Mutating a minibinder against Oceanobacillus iheyensis acylphosphatase

The target was acylphosphatase from Oceanobacillus iheyensis.

Target sequence: MRHIKVNVKGQVQGVGFRYFTQQAATENAIVGWVRNEDDGSVLIEAQGEDKNVDAFLNEVEKGPTKFARVQDMEVKELAEDTELTKFEVKY

Starting binder sequence: SREFERAKNKYLRLGVEGVARAEKNHPDDPQIAATAKNLRATLEELDANPDLLDPKVNEPRAREKLKDLIALTGQLVMDIKVREAQ

A model of the two together, with the target as the first chain:
Amino acid sequence: MRHIKVNVKGQVQGVGFRYFTQQAATENAIVGWVRNEDDGSVLIEAQGEDKNVDAFLNEVEKGPTKFARVQDMEVKELAEDTELTKFEVKY
Amino acid sequence: SREFERAKNKYLRLGVEGVARAEKNHPDDPQIAATAKNLRATLEELDANPDLLDPKVNEPRAREKLKDLIALTGQLVMDIKVREAQ
Repeated sequence: MRHIKVNVKGQVQGVGFRYFTQQAATENAIVGWVRNEDDGSVLIEAQGEDKNVDAFLNEVEKGPTKFARVQDMEVKELAEDTELTKFEVKY
Repeated sequence: SREFERAKNKYLRLGVEGVARAEKNHPDDPQIAATAKNLRATLEELDANPDLLDPKVNEPRAREKLKDLIALTGQLVMDIKVREAQ
């Protein structure tokens, strides 16, 4: 079980990135959330089985469309959070 | 396939409807406006070049274009729904 927070920088807002992230999270049984940040980055909180988190991060790094360009991903490990129950888009 | 055609028709319709709603009801929301602009450009490209969504012509390209359409449309519809609930 891994619980992470990820800051994604690049051309990641206005390109369907949050919707794609939610779909990728569902496909990999990830709970958490995704949010646009005021500095143009996207913040993700994700929790799931270790292999599933790895697969999820690979999908996020590839990006949803040719309009999306992930230039940097900063990952921080967190303690397990039992209150996360589904993957949501936050505003 | 039937699944591809259903998704194409669904998201073309939702995309056109979503752009119209965004431009009419939410012209001042910068996140909605940015997604609507990219979706409008995608819809105009597909209208001008329908083969881009034809898997018999080029299946990898058609699937990638459908993926673009779904991601932009899904994001726009979701953002509008949340904004209108506020």

All structures and binding outcomes described here were predicted by computation, and none was measured in an experiment.

Round 1 made the mutations Q31R/D68S, in helices 2 and 3 of the binder. The starting design could not be placed reliably on the target, so neither original residue had known partners. With the pair in place, the binder was predicted to bind worse. Its placement was also uncertain, leaving no contacts to explain the result.

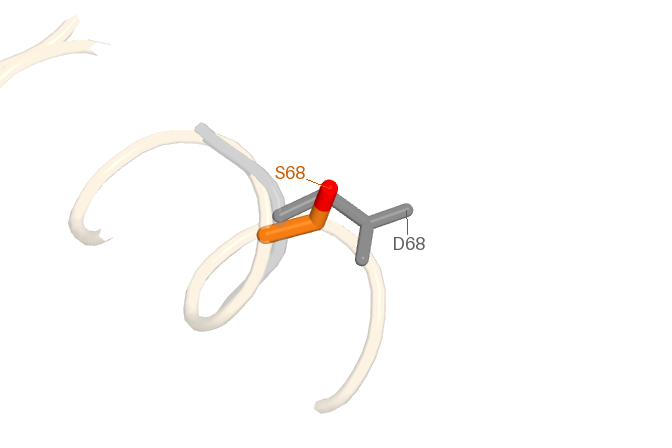
D68S is shown with the old binder laid onto the new pose and no target residue near enough to draw; in close-ups, old side chains are gray, new ones orange and target residues blue. In every panel, a dashed line is a polar contact in that particular model; a bond that most other predictions lack is treated as absent in the text.

Round 2 tried K65F/Q75V, exchanging two polar residues of helix 3, again without known partners, for hydrophobic ones. In the prediction, this variant underperformed the starting design. It had no dependable binding mode either, so the cause remained unclear.

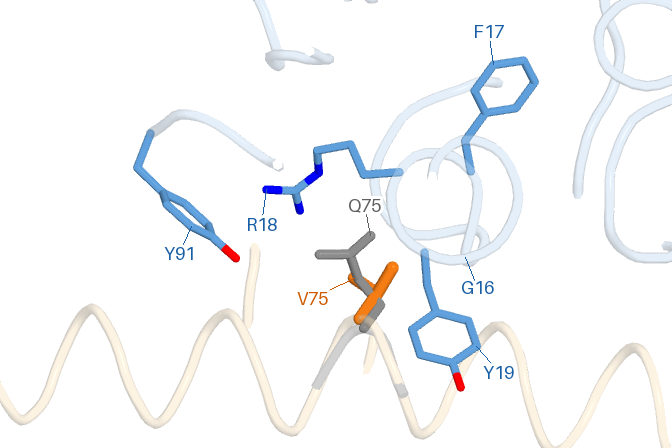
Q75V is shown with target residues G16, F17, R18, Y19 and Y91.

Round 3 introduced D68E/Q75E in helix 3, lengthening one acidic side chain and turning an amide into an acid, both at positions with no established contacts. Taken together, the mutations appeared to favor binding strongly in the model, and the binder now had a well-defined position. Its E68 rested against target T65 and F67. Its E75 hydrogen-bonded to the backbone of target G16, F17, R18 and Y19, lay against G16 and R18, and formed a salt bridge with R18.

This stretch of the target runs from a loop into the start of a helix, where exposed backbone NH groups often make a good site for an anion. A carboxylate probably suited it better than a neutral amide, although the two mutations were not tested separately. Both were carried forward in the best design so far.

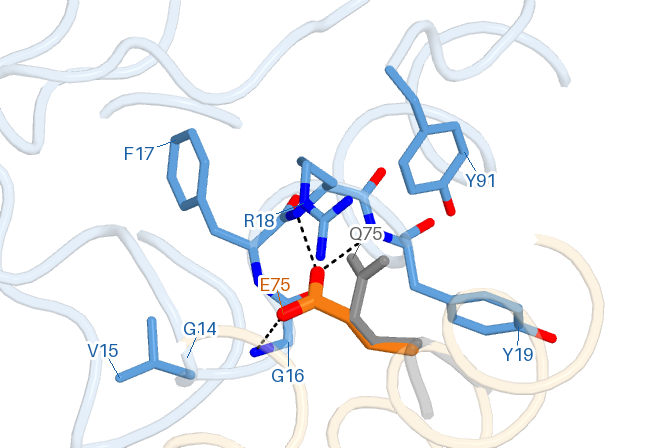
Q75E is shown with target residues G14 through Y19 and Y91.

Round 4 tested G74T in helix 3, where the glycine had only grazed target Y19. The variant showed a large loss in predicted affinity. The threonine lay against Y19, but binder E75 lost its hydrogen bond to that residue's backbone, binder M78 left target V89, and binder D79 lost its hydrogen bond to target Y91. The added bulk may have held the helix away from the surface, so that one closer contact came at the expense of others.

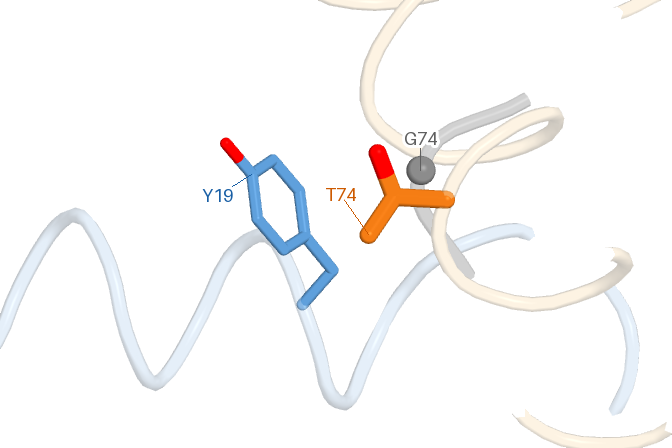
G74T is shown with target Y19.

Round 5 combined Y11W/D79V. Binder Y11, in helix 1, had brushed target Y19, while binder D79, in helix 3, had made a salt bridge with target R18 and both touched and hydrogen-bonded to target Y91. The pair greatly destabilized the modelled complex. W11 remained peripheral, and V79 still touched Y91 but could make neither polar interaction. Binder M78 shifted from target V89 to Y91, and hydrogen bonds from binder Q31 to target N36 and from binder E75 to target G16 disappeared. Removing the carboxylate was a plausible cause, though the tryptophan could have contributed.

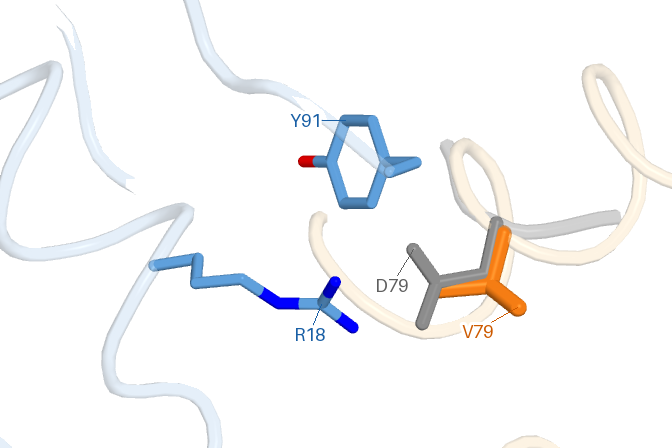
D79V is shown with target R18 and Y91.

Round 6 made E75R, reversing the charge of the residue that had engaged the target backbone from G16 to Y19 and paired with R18. Predicted binding went down sharply, and the binder no longer had a reliable placement. Arginine donates hydrogen bonds and is positive, so it was probably a poor match for a site lined with backbone donors and another arginine.

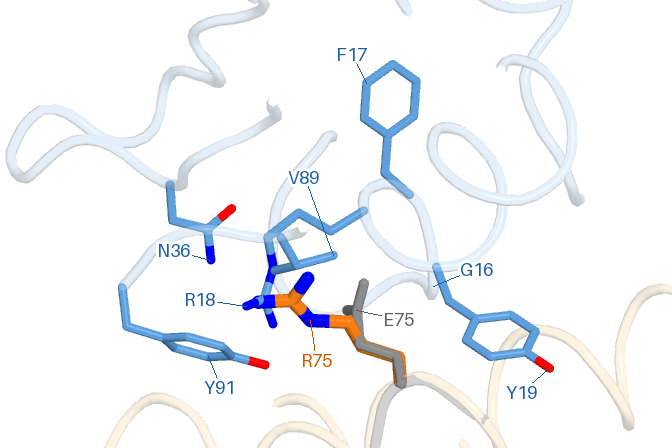
E75R is shown laid onto the earlier design's pose, with target G16 through Y19, N36, V89 and Y91.

Round 7 paired E45K/L72E. Binder E45, in helix 2, had made marginal contact with target K66, and binder L72, in helix 3, had nestled against target V15 and F67. With these mutations, the binder was expected to bind far worse, and its position became uncertain. A lysine facing another lysine and a charge facing a hydrophobic patch were both plausible liabilities, which this round could not separate.

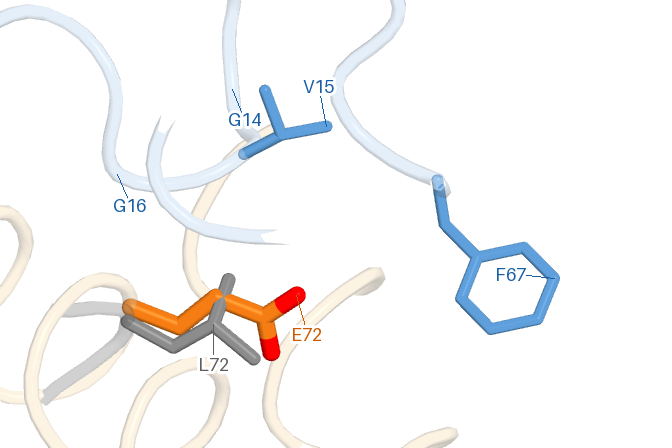
L72E is shown with target G14, V15, G16 and F67.

Round 8 tried L72F, putting an aromatic ring where the leucine had met target V15 and F67. The variant was predicted to underperform the best design so far by a wide margin. The phenylalanine touched the same residues, so the contacts alone did not explain the loss. Its larger, flatter side chain may have fitted the space poorly.

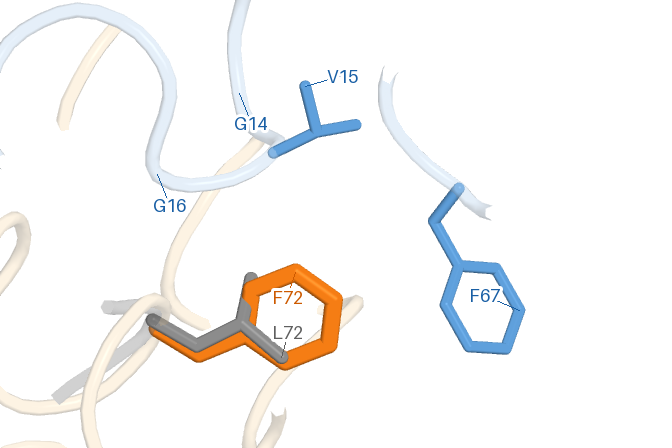
L72F is shown with target G14, V15, G16 and F67.

Round 9 introduced A71Q in helix 3, where the alanine had sat against target G16. Taken on its own, the mutation appeared to disfavor binding strongly in the model, and no trustworthy arrangement of the complex emerged. A methyl group against a glycine implies a close approach between chains, which probably left too little room for glutamine.

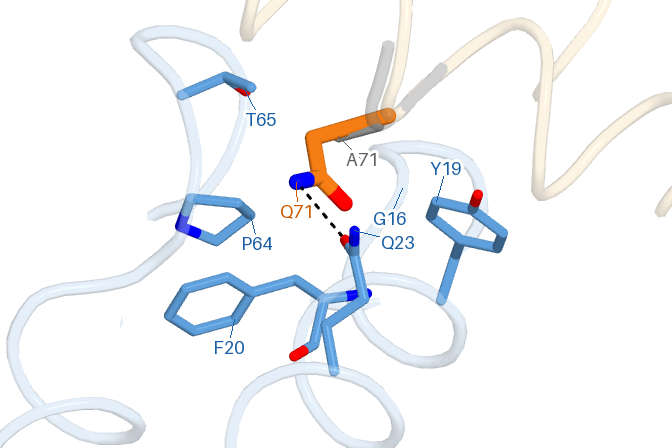
A71Q is shown with target G16, Y19, F20, Q23, P64 and T65.

Round 10 tested P60D, at a helix 3 position with no persistent target contact. The variant showed essentially no change in predicted affinity. The aspartate found no lasting partner either, as would fit a position outside the interface, and the mutation was not kept.

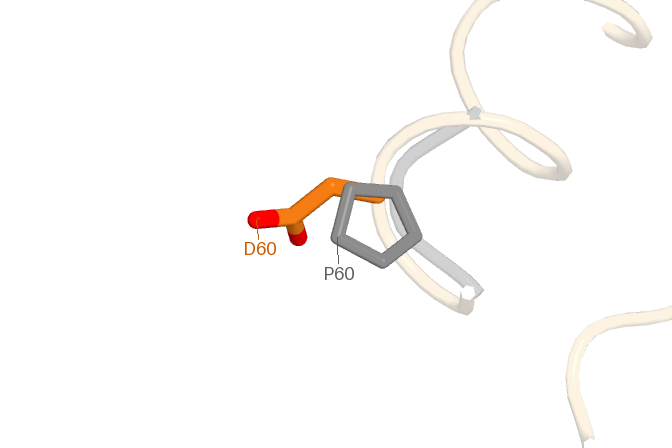
P60D is shown with no target residue near enough to draw.

Round 11 made L72M, replacing the branched leucine beside target V15 and F67 with a flexible, unbranched side chain. This destabilized the modelled complex. The methionine kept F67 and reached target T65 but gave up V15, while binder E68 gained a hydrogen bond to the backbone of target K66. Those additions apparently did not make up for leucine's fit against the patch.

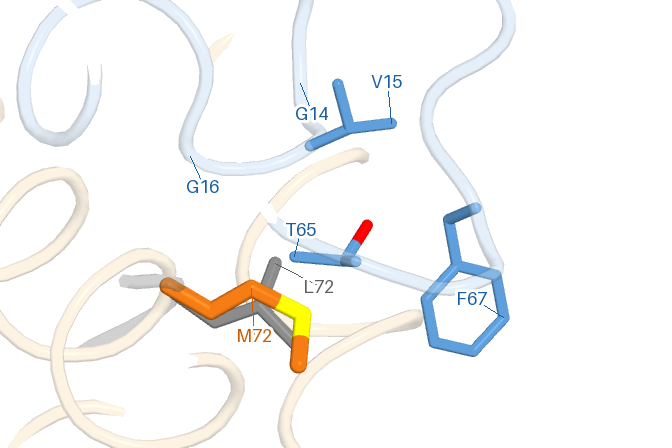
L72M is shown with target G14, V15, G16, T65 and F67.

Round 12 tried D47E in helix 2, where the aspartate had no consistent contact with the target. Predicted binding went up. The glutamate had no steady partner either, so no direct contact accounted for the gain. Glutamate favors helices more than aspartate does and may have steadied helix 2. The mutation joined D68E/Q75E in the best design so far.

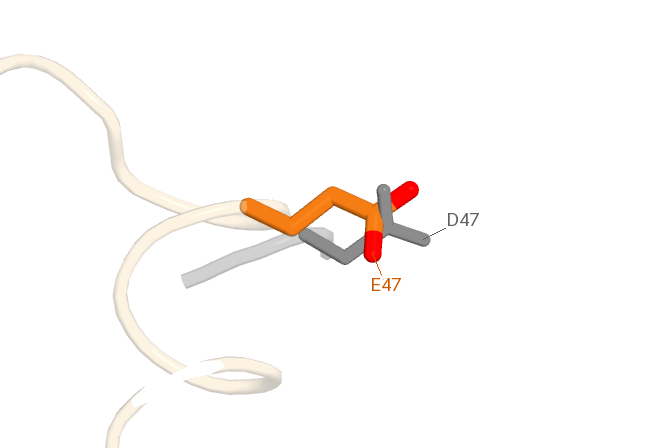
D47E is shown with no target residue close enough to include.

Round 13 combined A41I/L72E. Binder A41, in helix 2, had lightly touched target F67, and binder L72 now lay against target V15, T65 and F67. With both mutations in place, the binder was predicted to bind far worse. I41 made fuller contact with F67, while E72 kept T65 and F67 but lost V15. Placing a carboxylate on a hydrophobic surface was a likely cost, although the isoleucine's share was unknown.

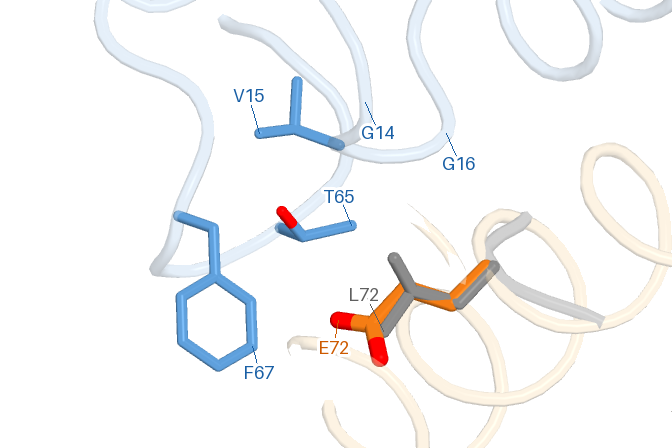
L72E, from the pair A41I/L72E, is shown with target G14, V15, G16, T65 and F67.

Round 14 tested L72E alone, replacing the same leucine against target V15, T65 and F67. In the prediction, it fell far short of the best design so far. The glutamate again retained T65 and F67 and lost V15. This mutation was thus sufficient for a large loss without A41I, probably because a charged group gives up favorable interactions with water when it is pressed against nonpolar side chains.

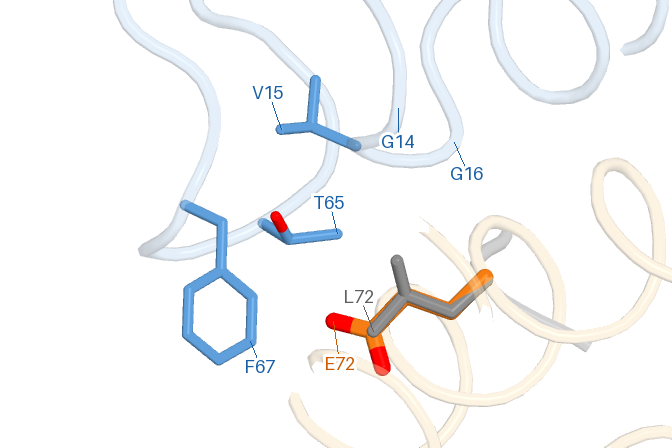
The single mutation L72E is shown with target G14, V15, G16, T65 and F67.

Round 15 introduced E45H/L72S. In the best design so far, binder E45 formed a salt bridge with target K66, and binder L72 covered target V15, T65 and F67. Together the mutations appeared to disfavor binding strongly in the model, and the binder could not be positioned with confidence. Histidine lacks the negative charge for that bridge, and serine is small and polar, so either or both could have been responsible.

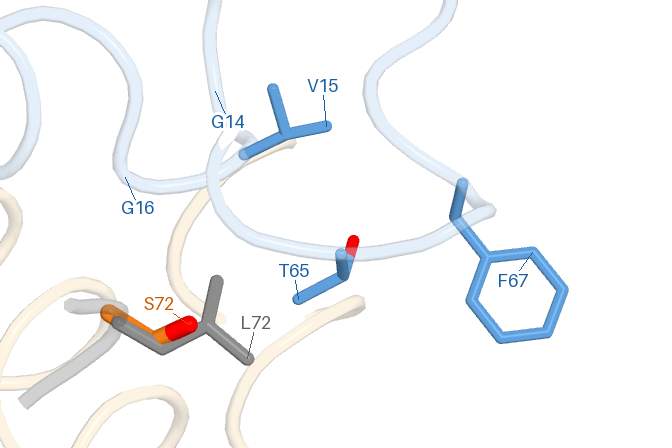
L72S is shown with target G14, V15, G16, T65 and F67.

Round 16 paired Q31Y/M78I. Binder Q31 had hydrogen-bonded to target N36, and binder M78, in helix 3, had leaned on target V89. The result was a large loss in computed affinity. Y31 only skimmed target Q13, N36 and E37, and I78 met target Y19 and Y91 instead of V89. Binder A71 also lost contact with target P64, and binder D79 lost its hydrogen bond to Y91. These scattered changes suggested that the binder had shifted, though neither mutation could be singled out.

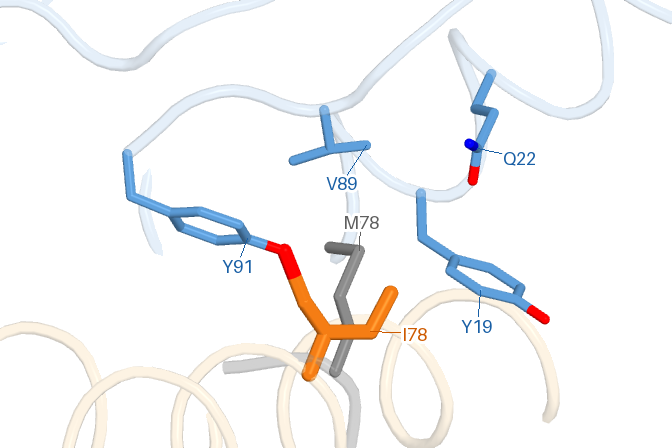
M78I is shown with target Y19, Q22, V89 and Y91.

Round 17 made L72V, shortening the side chain that had spanned target V15, T65 and F67. The mutation destabilized the predicted complex. The valine reached only V15, and target F67 also lost its contact with binder N38 while gaining one with binder E68. Valine preserved the hydrophobic character but was probably too short to cover the whole patch.

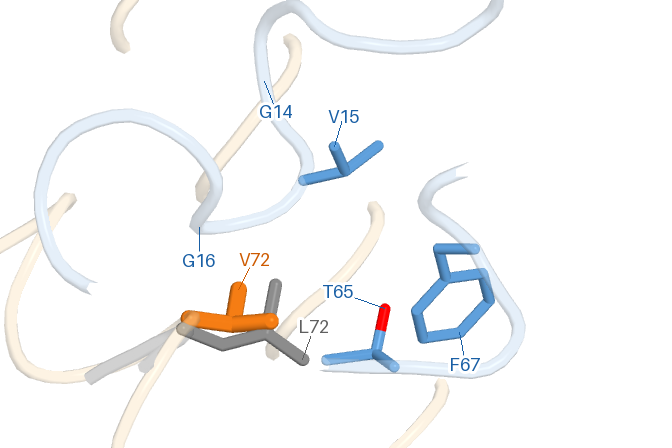
L72V is shown with target G14, V15, G16, T65 and F67.

Round 18 tried D79K, at the aspartate that had paired with target R18 and hydrogen-bonded to target Y91. Predicted binding dropped steeply, and the complex had no dependable geometry. The likeliest reason was that lysine replaced attraction to R18 with repulsion. This agreed with round 5, where removing the same acid had also accompanied a large loss.

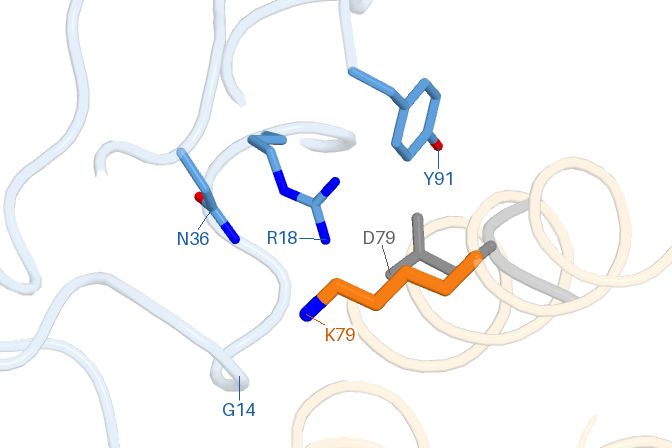
D79K is shown laid onto the earlier design's pose, with target G14, R18, N36 and Y91.

Round 19 tested A71D, where the alanine had been tucked against target G16 and P64. With it in place, the binder was expected to bind far worse. The aspartate kept P64 but lost G16, while binder E68 gained contact with target F67. As with glutamine at this position, a larger polar side chain seemed ill suited to a tight space.

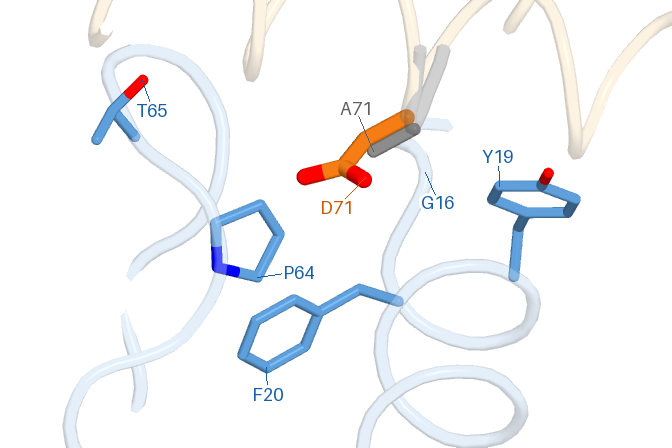
A71D is shown with target G16, Y19, F20, P64 and T65.

The best design overall came from round 12 and carried D47E/D68E/Q75E. It was predicted to bind far better than the starting design, with a confidently modelled interface.

Final binder sequence: SREFERAKNKYLRLGVEGVARAEKNHPDDPQIAATAKNLRATLEELEANPDLLDPKVNEPRAREKLKELIALTGELVMDIKVREAQ

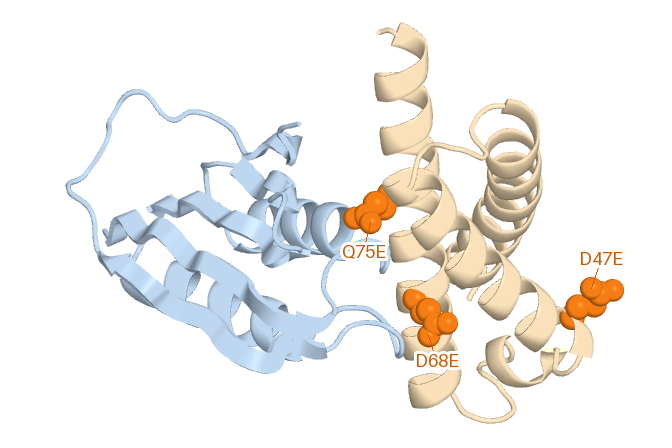
The final complex is shown with the target in pale blue, the binder in pale orange and the side chains of D47E/D68E/Q75E as orange spheres.

Against this target, the predictions favored a binder whose helix 3 presented acids to the region around target R18. Binder E75 engaged that arginine and the target backbone from G16 to Y19, while binder D79 linked target R18 and Y91. On the same helix, the predictions favored small residues, alanine at 71 and glycine at 74, and a leucine at 72 against target V15, T65 and F67. Shape seemed to matter there as well as hydrophobicity, since methionine and valine fared worse and phenylalanine far worse.

Around this core, binder Q31 hydrogen-bonded to target N36, binder T35 and N38 met target G14, and binder E45 paired with target K66. Binder E68, M78 and V82 rested on target T65, V89 and Y91, respectively. None of these positions was mutated alone, so their individual importance remained uncertain, as did the cost of binder K65 lying near the like charge of target K66. Away from the interface, glutamate was preferred to aspartate at binder position 47. The binder changes that the predictions most clearly disfavored were a positive charge at 75 or 79, an acid or an aromatic ring at 72, and larger polar side chains at 71 or 74.